The starting design is a 72-residue minibinder that lays its fourth strand along a strand and loop of its target, a P-II family nitrogen regulator from Rhodocyclales. Its helix and N-terminal loop hold on at either side. Every structure and outcome here is computed, and none has been measured.

Target sequence: MTALAHIGRGIEKKLLTAIIRPGKGRRLLEQFAEAPGVLSMSHHHARGTGSSWSQRGKRFFTEQDVLIVLVEADHADAVFAGLYAAAGLGEQGAGMIFSETVLRGHPMMPLDAADW

Starting design: MRRFEVVAISYLDLDDEDGVAKVIFLKGENEPAVVVVPPGRDLSDERLERIYERLIEEYPEYEGFPVYFIPQ

Modelled complex:
């Protein structure tokens, strides 16, 4: 691959999103914001339907906290596992966590993520 | 385990001044879930009802599964 063809291809990062019960976000932010490999971390309010929202056709939205963590790819598994444990996500209904791959910006021609 | 895997990302036109939302389709162990990232920070019930109805209009197969709304 030539250097010009990959200008804009950056160091691989992961974006972790944890949706958790309200009230835990600030403490987890304090615990993980300085963890190895973490480049940035924030928490926000989020809302969700929950699994019971459709009872009798009625919708309602529950409060959640969300943590957004940008992390170097080689540290992402450790931070993921740490958040999973610290937020108690093994319990039923406690929340969820997922990751996305994030690459630096890129050339005009579209390629799949693996080619860029 | 409550680990979800991203299986698709799409963009949903919310019509009017609400703009375009990012929609993340997730596969969990037992059921799918959806995360919607609408523009702006308004997560009022009224707005979320409109967004949810638009989501299900476009993706009716996700009706009844968990949906989460994260501010942009």

Binder V67 and F69 make backbone hydrogen bonds with target T49 and R47, and binder F4 does the same with target I97. The binder's V6, I24, L26 and V35 gather around target F98. Salt bridges join binder D45 to target R47, E49 and E53 to target R59, and K22 to target E100. Each design is compared with the baseline, the best design so far, and swaps always refer to the binder.

Y68V is predicted to be tolerated. The tyrosine, on the fourth strand, reaches target I19, G48 and M96, whereas valine touches only I19. A large ring seems dispensable here, but with no gain the baseline stays.

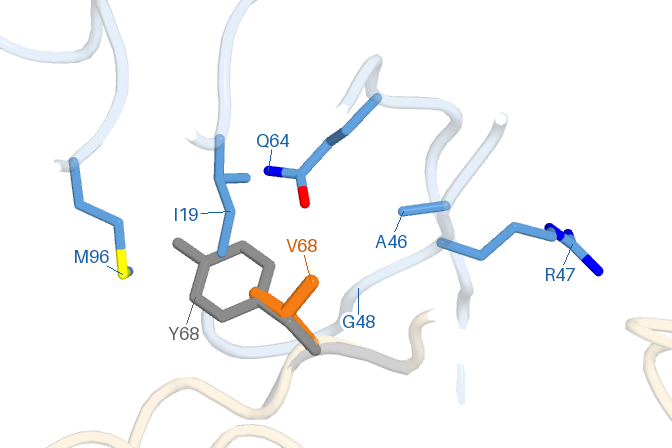
Y68V near target I19, G48 and M96, with the old side chain gray, the new one orange and target residues blue. The close-ups each come from a single predicted structure, whose polar contacts are dashed; the text follows the consensus of the predictions, so the two can differ.

L48F+E53P+G64A is expected to hurt. In the helix, F48 keeps the leucine's contacts with target R47 and F61, but P53 loses the salt bridge to target R59. A64, in a loop, makes no lasting contact. Proline may disturb the helix, since it lacks a backbone NH, though the swaps cannot be judged separately.

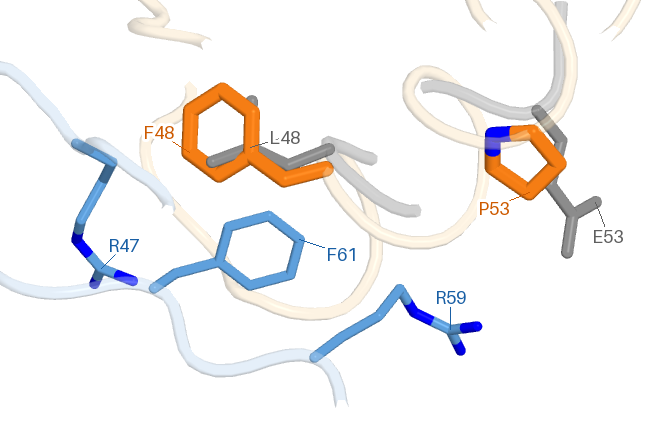
L48F and E53P beside target R47, R59 and F61.

R2F leaves predicted affinity about the same. This N-terminal position keeps its backbone hydrogen bond to target Y84, and the ring now rests on target G90. Elsewhere, binder E49 loses its hold on target R59. The swap is not kept.

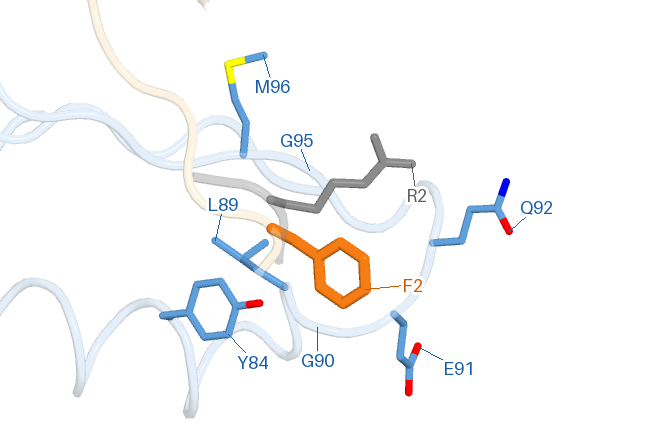
R2F with target Y84, G90 and the surrounding loop.

R3Q is expected to make no real difference. Glutamine lies against target F80 just as arginine does, which suggests that this contact needs no positive charge. R3 stays.

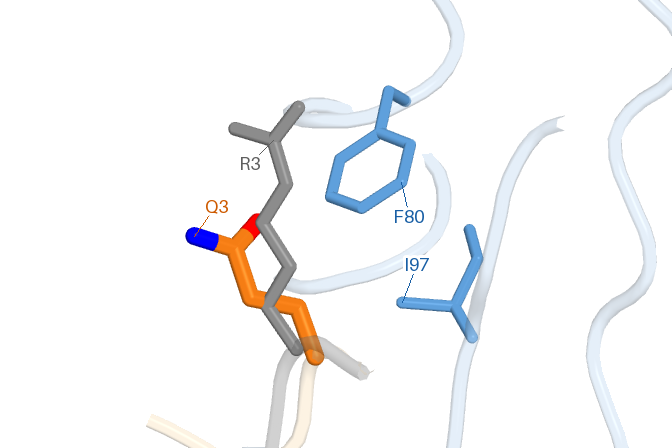
R3Q next to target F80 and I97.

R2N is predicted to improve binding and becomes the baseline. Asparagine gives up the backbone hydrogen bond to target Y84, settles against target L89 and pairs its backbone with target I97. A compact polar side chain may let the N-terminus sit closer to the target strand than arginine or phenylalanine does.

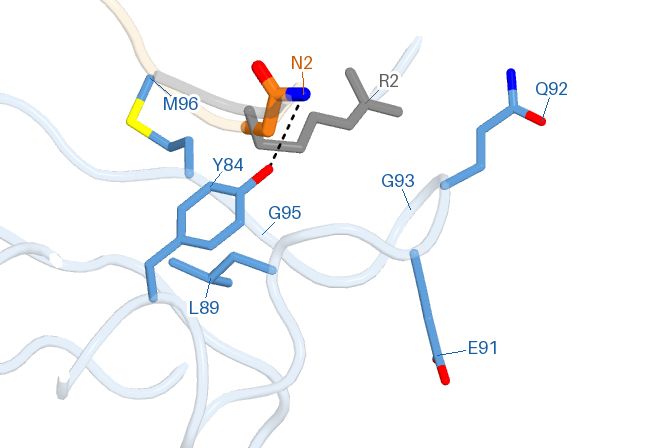
R2N among target Y84, L89, E91 and G95.

With I24Y, predicted affinity holds steady. The tyrosine, on the second strand, still meets target F98 and adds a hydrogen bond to target E100. However, binder V35 leaves target F98 and binder E53 loses its salt bridge, so gains and losses may cancel. I24 is retained.

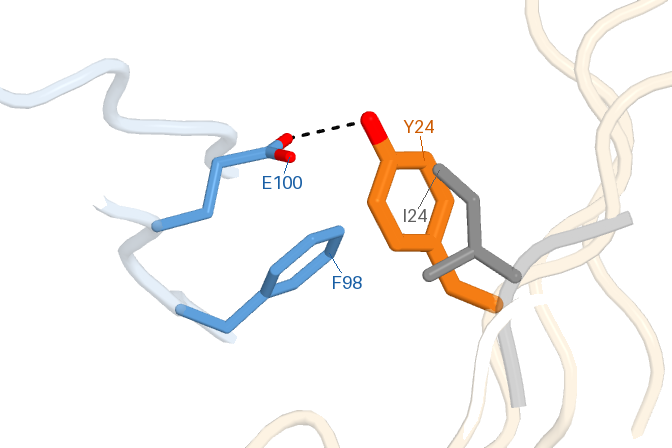
I24Y beside target F98 and E100.

M1P+V37R+E53D is expected to enhance affinity, and all three swaps carry forward. P1 rests on target G90, where methionine had no stable contact. R37, on the third strand, only grazes target I68, and D53 preserves the salt bridge to target R59. Binder Y52 also gains contact with target W53. Proline's rigidity might steady the N-terminus, but no single swap can take the credit.

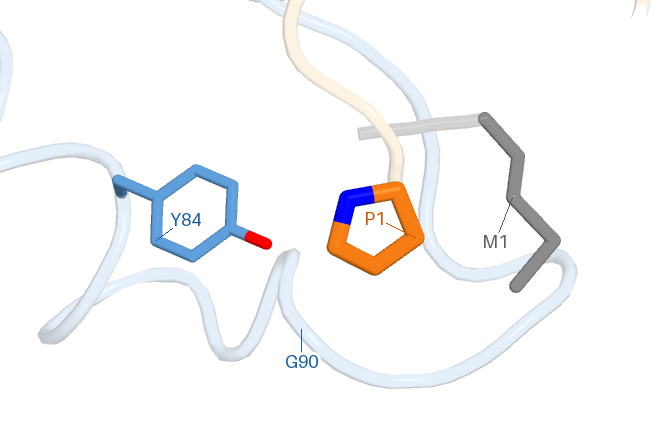
M1P near target Y84 and G90, with the old binder laid onto the new pose.

F4V is predicted to be neutral and is set aside. Valine keeps the phenylalanine's contact with target M96 and its backbone pairing with target I97, and also touches target F98, while binder P1 slips off target G90. The pairing probably matters more than side-chain size.

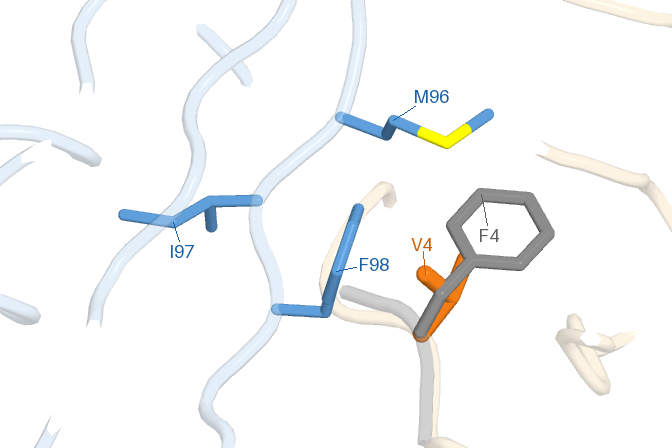
F4V against target M96, I97 and F98.

For N2M+I70R, predicted affinity decreases sharply. In the baseline, N2 hydrogen bonds to the backbone of target L89 and E91, lies against L89 and G95, and pairs with I97. Methionine has no amide for those side-chain bonds, and it merely brushes target Y84. On the fourth strand, R70 trades target I19 for I68 while keeping V66, putting a charge on a hydrophobic patch. Either swap could be costly, and neither is kept.

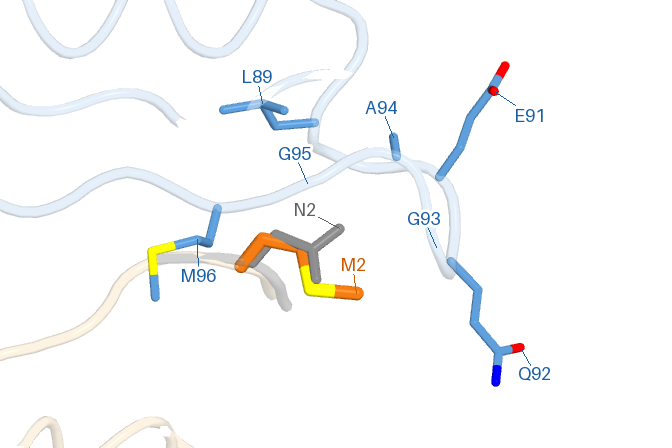
N2M by the target loop that includes L89, E91 and G95.

L26A+Y68F is expected to neither help nor hurt, so the baseline stands. On the second strand, alanine loses target F98 and scarcely reaches target M96, but binder A33 and V35 now touch M96 and may compensate. F68 keeps the tyrosine's contacts with target I19, Q64 and M96, losing G48, so the hydroxyl appears unnecessary.

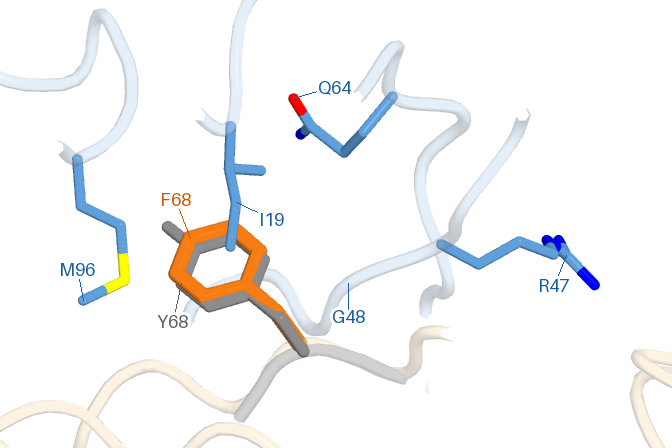
Y68F among target I19, G48, Q64 and M96.

D53M is predicted to be tolerated, without a gain that would justify keeping it. The salt bridge to target R59 gives way to a glancing contact. This bridge evidently contributes little, which makes its loss a less likely explanation for the earlier decline with P53.

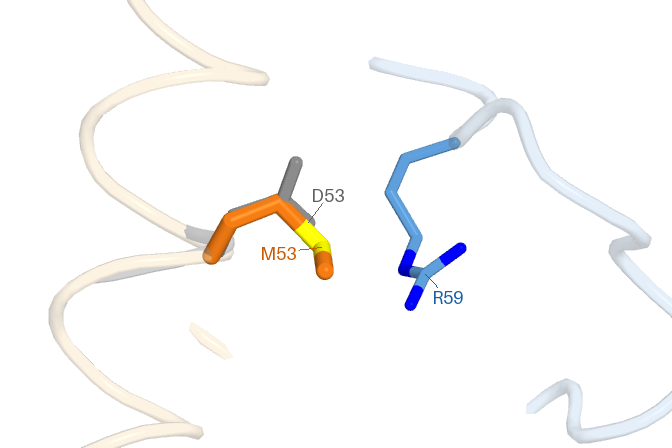
D53M next to target R59.

I24Q+P71A has little effect on predicted affinity and is not adopted. Glutamine exchanges packing on target F98 for a hydrogen bond to target E100, while binder K22 loses its salt bridge to that residue. Near the C-terminus, alanine supplies the backbone NH that proline lacks, and a backbone hydrogen bond forms with target H45. The contacts seem to be rearranged more than strengthened.

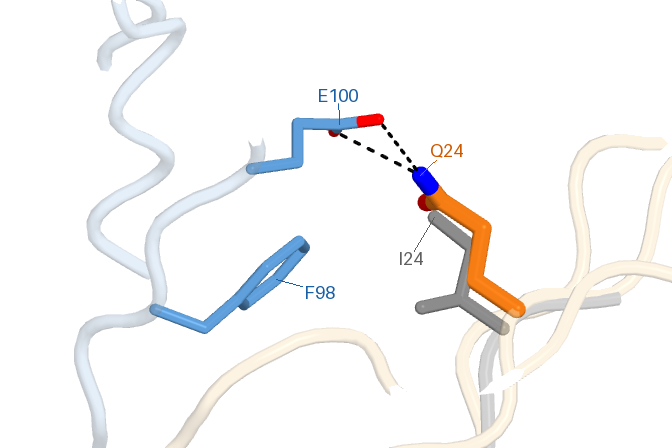
I24Q beside target F98 and E100.

F65V+Y68T is predicted to be advantageous and becomes the baseline. Loop position 65 is peripheral: phenylalanine skims target T49, G50 and W53, and valine skims only T49. T68 lets go of target G48 and M96 but keeps I19 and hydrogen bonds to target Q64. Threonine resembles valine in shape yet carries a hydroxyl, which may suit this partly polar spot, although F65V could also contribute.

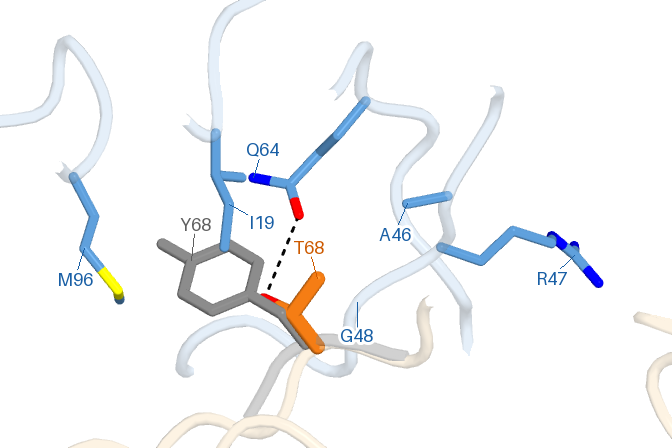
Y68T among target I19, G48, Q64 and M96.

L26V+Y52F is predicted to impair binding and is dropped. V26 keeps target F98 and adds M96. In the helix, F52 keeps target T49 and W53 and adds R59. Both gain contacts, so these do not explain the decline.

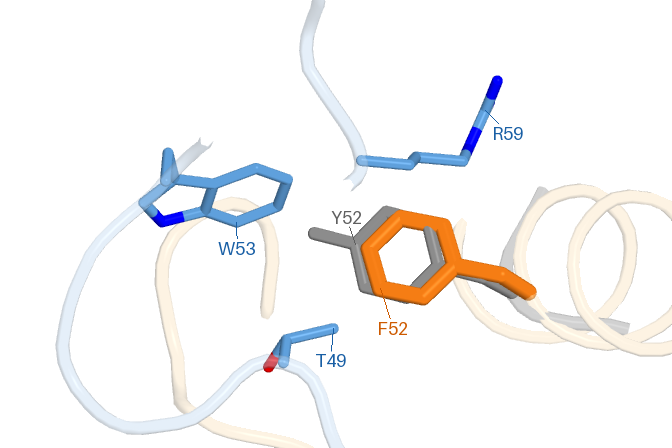
Y52F with target T49, W53 and R59.

L48A is expected to reduce affinity, and the leucine stays. Leucine spans target R47 and F61, while alanine reaches only F61. Binder L43 also loses its packing against target H45 and R47. The leucine's bulk probably fills the space between helix and target and supports its neighbor.

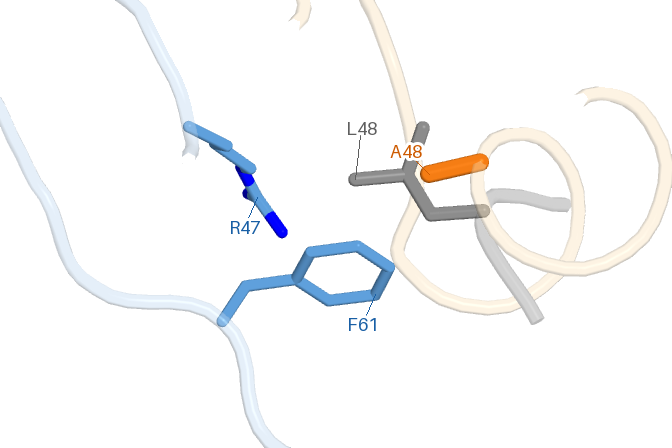
L48A near target R47 and F61.

F4Y+D15G leaves predicted affinity essentially unchanged and is not kept. Tyrosine reproduces the packing on target M96 and the backbone pairing with target I97. Loop position 15 has no persistent target contact with either residue.

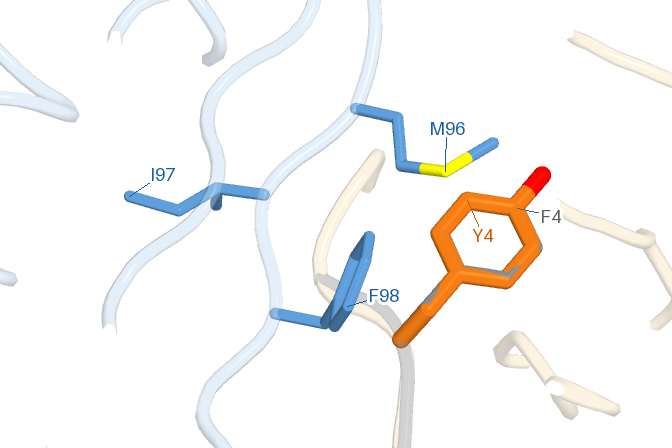
F4Y against target M96, I97 and F98.

The best design overall carries M1P+R2N+V37R+E53D+F65V+Y68T. It is predicted to bind far better than the starting design, and its interface is modelled with confidence.

Final design: PNRFEVVAISYLDLDDEDGVAKVIFLKGENEPAVVVRPPGRDLSDERLERIYDRLIEEYPEYEGVPVTFIPQ

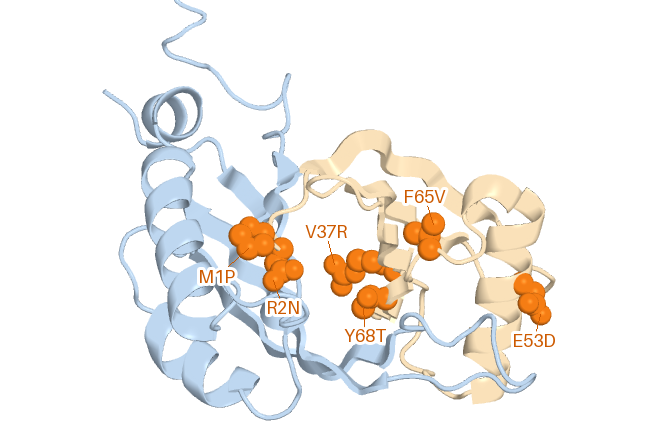
The final complex, with the target pale blue, the binder pale orange and side chains that differ from the start as orange spheres.

Against this target, the predictions favor backbone pairing at two sites: binder positions 67 and 69 with target T49 and R47, and positions 2 and 4 with target I97. Position 2 does best with asparagine, whose amide can reach the backbone of target L89 and E91, while position 4 accepts small or aromatic side chains. Position 48 needs hydrophobic bulk, such as leucine, against target R47 and F61. Position 68 keeps contact with target I19 in every form tried, and threonine, alongside V65, adds a bond to target Q64. The best design also keeps isoleucine at 70 on target I19 and V66, and a hydrophobic cluster around target F98. Positions 3 and 24 are forgiving, and the charge at 53 is optional.

The predictions argue against shrinking L48 to alanine. They also disfavor N2M+I70R most strongly, along with L26V+Y52F and the combination that puts proline in the helix, though the responsible swap in each remains uncertain.